The surface this antibody Fv covers on Na(+)-translocating NADH-quinone reductase subunit B, from an unclassified Marinobacterium, consists mostly of strands and loops, with hydrophobic side chains lying among acidic and basic ones. All structures and outcomes here come from computation, and none reflects a measured affinity.

Target sequence: MKVTIDQLQSQRPKIHELRLKSFECEHYLVQVTTDQGESLVYADNGKPALFRSQLAAKFPFKGLEVARATLEHQSTYNEMIGLDVGSVEPLVVDISLPDADLS

Starting design: VH: QVQLVESGPEMRKPGESLKISCKTSGYTFTDFNIAWVRQLPGKGLQWMGIIQPKNGGARYHPSVQGHVTMSTDSSLTTAYLQWSSLKASDTGIYYCAREGVYTGNDDEAESWGQGTLVTVSS VL: DIQLTQSPDSLAVSLGERATINCKSSQSLYNSFANINLLAWYQHKSGQPPKLLFFWGSYRDSGVSDRFSGSGSGTDFTLTIDNLQAEDVALYYCQHWLFGHSNFGQGTKLEIK

The two are predicted to dock like this:
Amino acid sequence: MKVTIDQLQSQRPKIHELRLKSFECEHYLVQVTTDQGESLVYADNGKPALFRSQLAAKFPFKGLEVARATLEHQSTYNEMIGLDVGSVEPLVVDISLPDADLS
Amino acid sequence: QVQLVESGPEMRKPGESLKISCKTSGYTFTDFNIAWVRQLPGKGLQWMGIIQPKNGGARYHPSVQGHVTMSTDSSLTTAYLQWSSLKASDTGIYYCAREGVYTGNDDEAESWGQGTLVTVSS
Amino acid sequence: DIQLTQSPDSLAVSLGERATINCKSSQSLYNSFANINLLAWYQHKSGQPPKLLFFWGSYRDSGVSDRFSGSGSGTDFTLTIDNLQAEDVALYYCQHWLFGHSNFGQGTKLEIK
Repeated sequence: MKVTIDQLQSQRPKIHELRLKSFECEHYLVQVTTDQGESLVYADNGKPALFRSQLAAKFPFKGLEVARATLEHQSTYNEMIGLDVGSVEPLVVDISLPDADLS
Repeated sequence: QVQLVESGPEMRKPGESLKISCKTSGYTFTDFNIAWVRQLPGKGLQWMGIIQPKNGGARYHPSVQGHVTMSTDSSLTTAYLQWSSLKASDTGIYYCAREGVYTGNDDEAESWGQGTLVTVSS
Repeated sequence: DIQLTQSPDSLAVSLGERATINCKSSQSLYNSFANINLLAWYQHKSGQPPKLLFFWGSYRDSGVSDRFSGSGSGTDFTLTIDNLQAEDVALYYCQHWLFGHSNFGQGTKLEIK
């Protein structure tokens, strides 16, 4: 499913999980889980939101109700050591909530 | 406004060194990656590599690995491509490009330099 | 390494008609982690830098005419140009991106018939 930053900010649903998906050398996509299910976050019509840092990726969600924030990144053996081998299973870890960055 | 301005045309002989530049302006240099793409005579486009100004990390296409070096100078907001020993087969047009991102902010689209002609001949 | 094969190598299409360019990858370009296809389309006119048309298979870049469309998934991708205009005369390239590096297809020359 797709959801825009504007829709989330106007509709203000409960976000059960805000998941930052990191890939390709510090590129971040954002997935949200709401009562409607899992959705990829879009910035504008027709484009998934793409961020260069965790801080930037969390910023649009400040002030929304977010129960859990996580980081998942794609890594491959090639990326880790520069060899052409199969992928490693991604690790999902908890990260600070968007509002907690104000401390 | 975002601009990438490449250095002027170069003429060299095989075996000579060369460093060409891509001066950027209108954005935060360390927030975006810089790719290099070349067009060789009678051939299509070839992606050469990408450099991350934030940490200096570079990845090269295998066909140019060990032959070229990419670098940046953040104080000058400039990316560089250099050879220690040019070959005649390096003759071509060299483009720098700022990788696009999409956050809803202004001036995030992919942007290109005008190209640098490099001619290597005896 | 991933090979991108475009077809045809060149084509001539009458003004106002539809041009279709295909790109076939030797391996799937679908990234299930990001749920995107790691394929882009470029237009390259003589004397100009390449211009991004589509990224991630079908996402149109800003300022690209709606006469252009990108479609396909996995190994087979298509660029379609409807209502062909004189300014569409160019070389067209598909490009993959896999973590580590990128390749362009061999290019397709589009001319007015």

Numbering is sequential along each chain. Binder residues are marked heavy or light, and unmarked residues belong to the target. At the start, light CDR-L1 lies over the strands around F23, light CDR-L2 covers P48, and heavy CDR-H3 runs along L50 to R52.

Trial 1 makes heavy E99→N, at a CDR-H3 position with no consistent target contact. Applied to the starting design, the change is predicted to disfavor binding. The variant cannot be placed reliably on the target, so contacts offer no explanation. Glutamate stays.

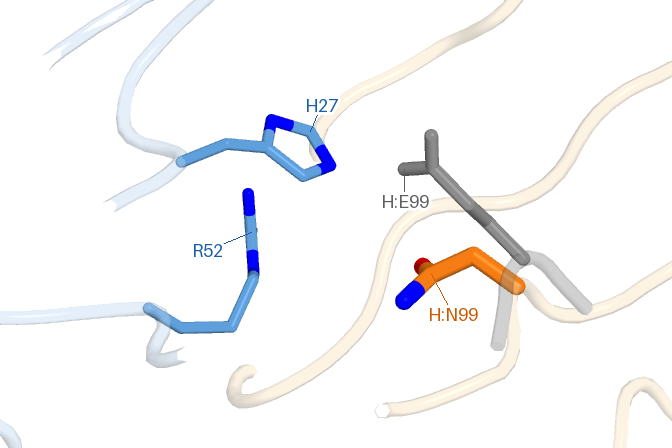
Heavy E99→N is overlaid on the earlier pose near H27 and R52, with the old side chain gray, the new one orange and target residues blue. The close-ups each come from a single predicted structure, whose polar contacts are dashed; the text goes by what most predictions agree on, which may be fewer bonds.

Trial 2 pairs heavy N33→F in CDR-H1 with light L98→H in CDR-L3. The asparagine grazes R52, and the leucine has no regular partner. After these changes, the binder is predicted to hold the target more tightly. Heavy F33 rests against E26 and R52, while light H98 brushes E24. The ring plausibly supplies a broader packing surface, though neither change is tested alone. This design becomes the current lead.

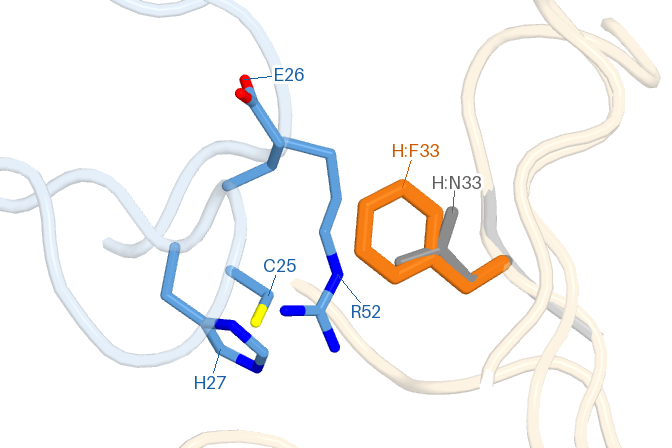
Heavy N33→F appears near C25, E26, H27 and R52, with the old binder overlaid on the new pose.

Trial 3 makes heavy V101→R in CDR-H3, where valine lies against R52. With this change, predicted binding goes down sharply. The arginine still meets R52, and heavy E99 gains a hydrogen bond to H27, but bringing two positive charges together probably costs more than that bond returns. Valine stays.

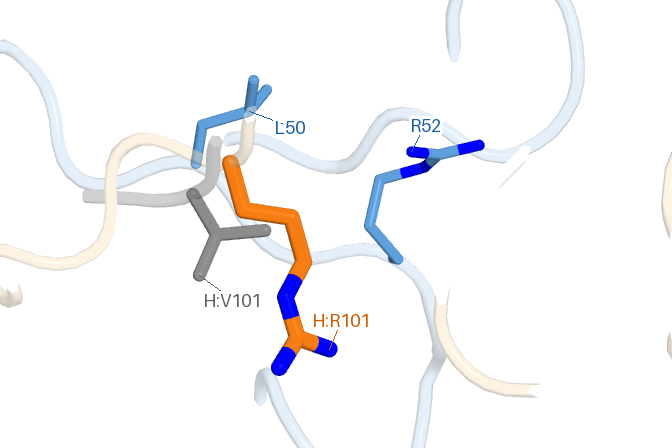
Heavy V101→R is shown with L50 and R52.

Trial 4 makes light S58→E, at a CDR-L2 position without lasting target contact. The computed call is that binding is essentially flat. Glutamate finds no partner either, which likely explains the indifference, and the current lead keeps serine.

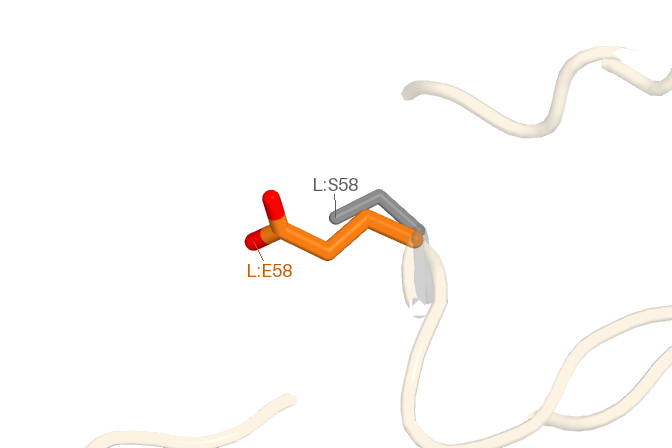
Light S58→E is shown with no target residue near enough to draw.

Trial 5 makes light F33→A in CDR-L1. This phenylalanine contacts K21, S22, F23, E72, H73 and Q74, and forms a backbone hydrogen bond with K21. Relative to the current lead, the change greatly weakens the modelled association. No dependable pose emerges, presumably because a methyl group cannot replace a ring spanning neighboring strands. Phenylalanine is retained.

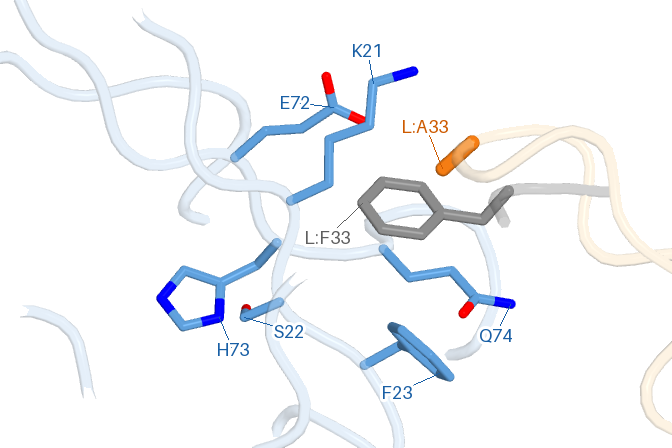
Light F33→A is shown among K21, S22, F23, E72, H73 and Q74.

Trial 6 makes light N35→G, at a CDR-L1 residue that does not consistently reach the target. The predicted outcome against the current lead is a gain. Glycine makes no steady contact either, so contacts do not explain the result, although its backbone freedom may help the loop seat its other residues. The change is carried forward.

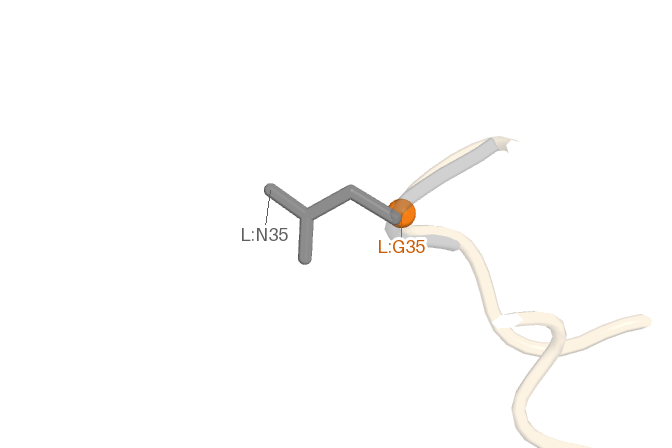
Light N35→G is shown with no target residue in drawing range.

Trial 7 makes heavy Q52→R in CDR-H2, where glutamine just reaches E26. Applied to the current lead, the change disfavors binding in the model. Arginine lies against E26 and forms a salt bridge with it, which may not repay the cost of desolvating and confining a long, charged side chain. Glutamine stays.

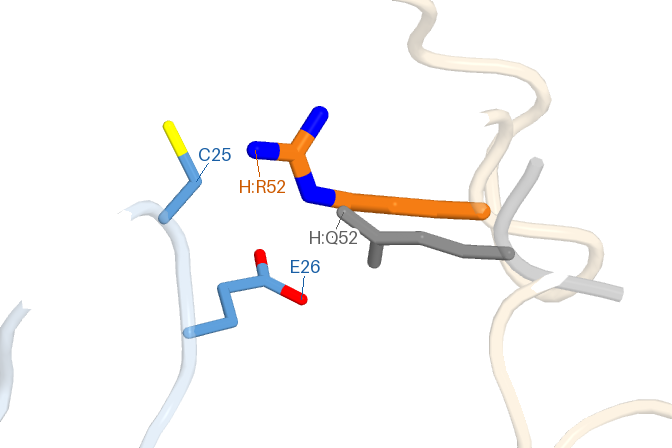
Heavy Q52→R is shown beside C25 and E26.

Trial 8 combines heavy F33→Y with light F99→M in CDR-L3. Heavy F33 rests on E26 and R52, while light F99 touches T76 and has a backbone hydrogen bond to E24. Afterward, the binder is expected to hold on more loosely than the current lead. Those contacts persist, the tyrosine adds a hydrogen bond to the E26 backbone, and the methionine reaches M80. The contacts thus neither explain the loss nor assign it to one change. Both are dropped.

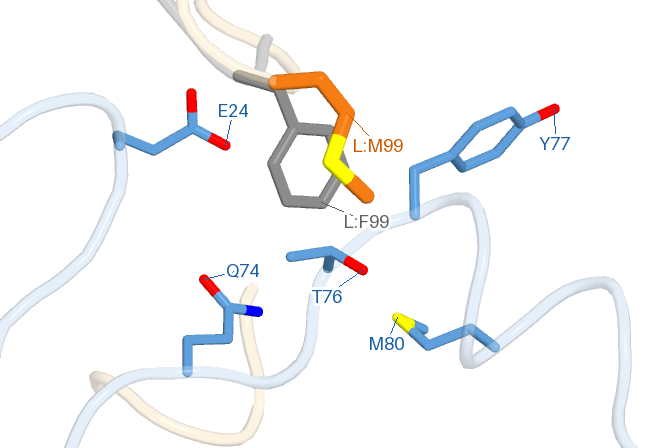
Light F99→M is shown with E24, Q74, T76, Y77 and M80.

Trial 9 makes light L38→H in CDR-L1 and light W56→L in CDR-L2. The original leucine sits against E24, and the tryptophan covers P48 and L50. With both changes, predicted binding falls steeply, and no trustworthy pose is found. Losing the broad indole surface could be responsible, as could the polar histidine. Neither is kept.

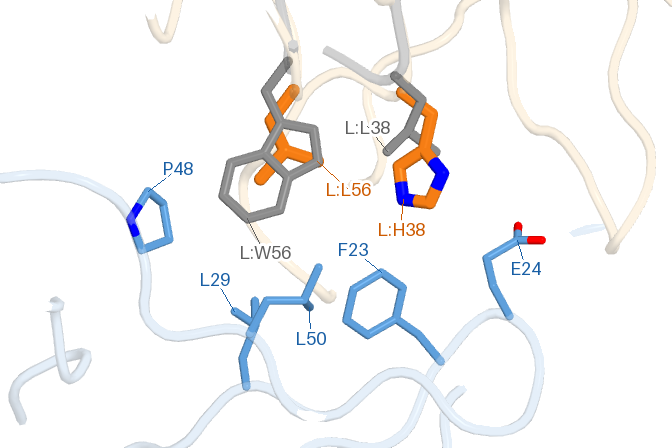
Light L38→H and light W56→L are shown with F23, E24, L29, P48 and L50.

Trial 10 makes heavy E99→D. In the current lead, this glutamate now forms a salt bridge with R52. The computed call is that binding is down. Aspartate keeps the bridge and presses against R52, but heavy F33 and heavy V101 lose their packing there, with heavy F33 picking up C25. The shorter side chain seems to preserve the charge pair at its neighbors' expense, and it is rejected.

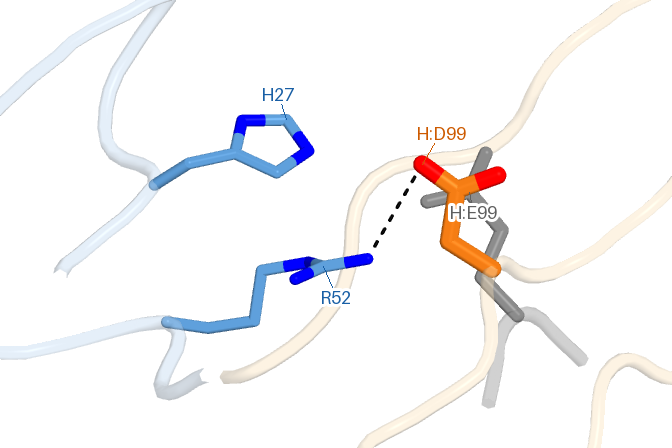
Heavy E99→D is shown near H27 and R52.

Trial 11 makes heavy E99→H, replacing the same partner of R52. Relative to the current lead, this weakens the predicted association. Histidine only skims H27, the salt bridge disappears, and heavy F33 again picks up C25. Together, the asparagine, aspartate and histidine results suggest that both charge and reach matter here. Glutamate remains.

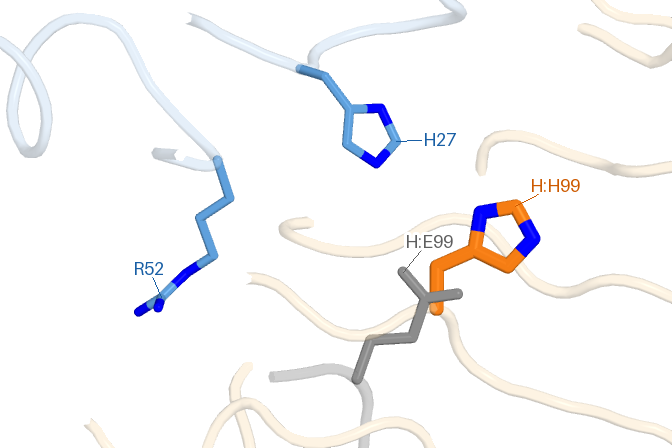
Heavy E99→H is shown near H27 and R52.

Trial 12 makes light I36→L in CDR-L1, where isoleucine leans on F23. Measured against the current lead only in the model, the outcome is a gain. Leucine makes glancing contact with F23, L29 and P48, and light L38 now packs against F23. Moving the side chain's branch point may let the loop fit this hydrophobic patch better. The change joins the current lead.

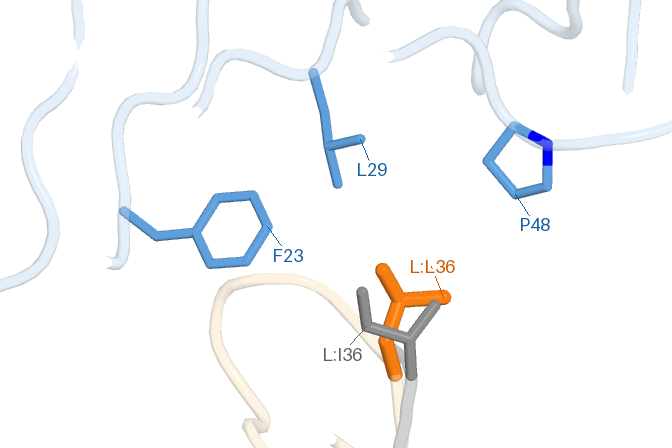
Light I36→L is shown with F23, L29 and P48.

Trial 13 makes light F33→Y and, in the framework, light F55→Y. The first ring contacts K21, F23 and E72 through Q74, and the second touches K47. Applied to the current lead, the pair is predicted to strongly disfavor binding. The tyrosines form hydrogen bonds to E72 and K47, respectively. However, light Y33 lacks the H73 contact and the backbone bond to K21, light L38 leaves F23, and heavy Y102 loses its packing against K47. Accommodating one or both hydroxyls probably disturbs a close fit. Both phenylalanines stay.

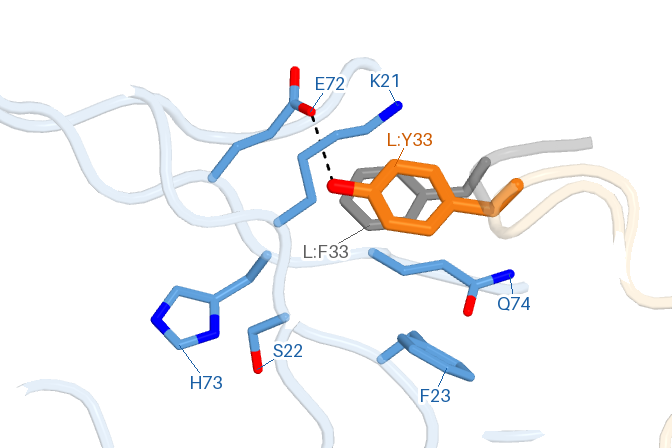
Light F33→Y is shown among K21, S22, F23, E72, H73 and Q74.

Trial 14 combines heavy Q52→R with light N31→Y in CDR-L1. The glutamine grazes C25 and E26, and the asparagine hydrogen-bonds to Q74. Afterward, the binder is predicted to hold on far more loosely than the current lead, and its placement is uncertain. Heavy Q52→R alone cost less in an earlier design, which suggests that the bulky tyrosine adds harm. The pair is discarded.

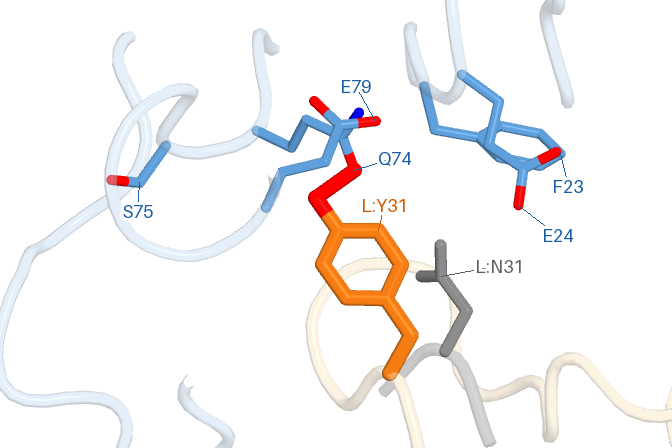
Light N31→Y is shown with F23, E24, Q74, S75 and E79.

Trial 15 makes heavy F33→Y and light N31→D. The phenylalanine now contacts E26, H27 and R52, while the asparagine bonds to Q74. With these changes, modelled binding drops far below that of the current lead. Heavy Y33 lies against S53 and L55 instead, light D31 meets F23 close to the negative E24, and light L38 loses F23. Charge repulsion may drive the rearrangement, but the tyrosine could contribute. Neither is adopted.

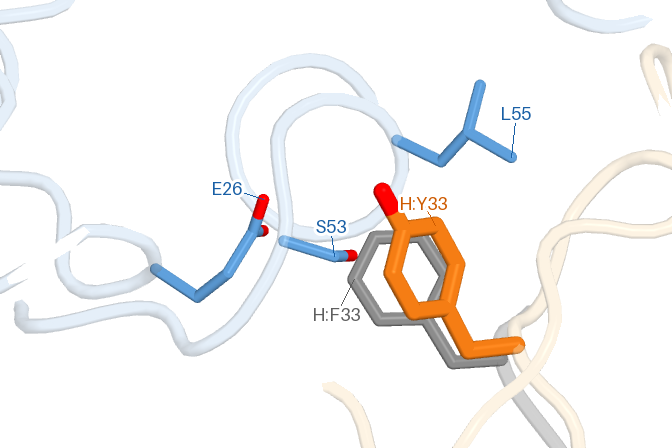
Heavy F33→Y appears near E26, S53 and L55, with the old binder overlaid on the new pose.

The best design overall comes from trial 12 and carries heavy N33→F, light L98→H, light N35→G and light I36→L. Its predicted binding is far better than the starting design's, with moderate confidence in the modelled interface.

Final design: VH: QVQLVESGPEMRKPGESLKISCKTSGYTFTDFFIAWVRQLPGKGLQWMGIIQPKNGGARYHPSVQGHVTMSTDSSLTTAYLQWSSLKASDTGIYYCAREGVYTGNDDEAESWGQGTLVTVSS VL: DIQLTQSPDSLAVSLGERATINCKSSQSLYNSFAGLNLLAWYQHKSGQPPKLLFFWGSYRDSGVSDRFSGSGSGTDFTLTIDNLQAEDVALYYCQHWHFGHSNFGQGTKLEIK

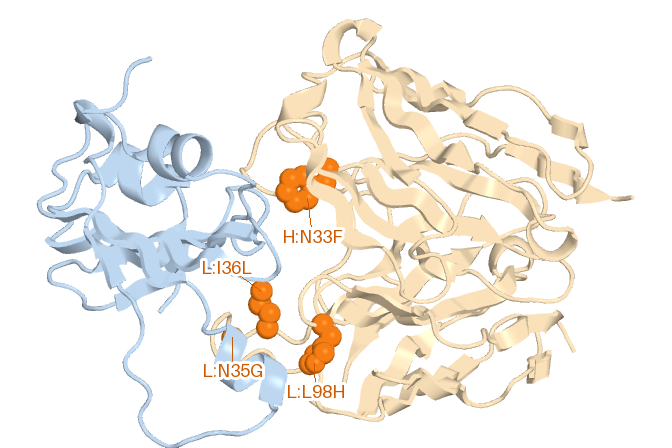
The whole final complex shows the target in pale blue and the binder in pale orange, with side chains that differ from the start as orange spheres.

For this target, the predictions favor close packing in two regions. On the light chain, they favor phenylalanine at light 33 across the strands, a small neutral amide at light 31 for Q74, glycine at light 35, and leucines at light 36 and 38 near F23. Aromatic light F55, W56 and Y59 cover K47, P48 and L50. The evidence for light 31, 38, 55 and 56 comes only from paired changes, and light 59 is untested.

On the heavy chain, the predictions favor surrounding R52 with phenylalanine at heavy 33, glutamate at heavy 99 and a compact nonpolar residue at heavy 101, while heavy Y102 pairs its backbone with that of L50. They argue against like charges near R52 or E24, arginine at heavy 52, and shrinking the contact rings or adding hydroxyls to them. In these models, a new hydrogen bond or salt bridge is a poor trade for existing packing.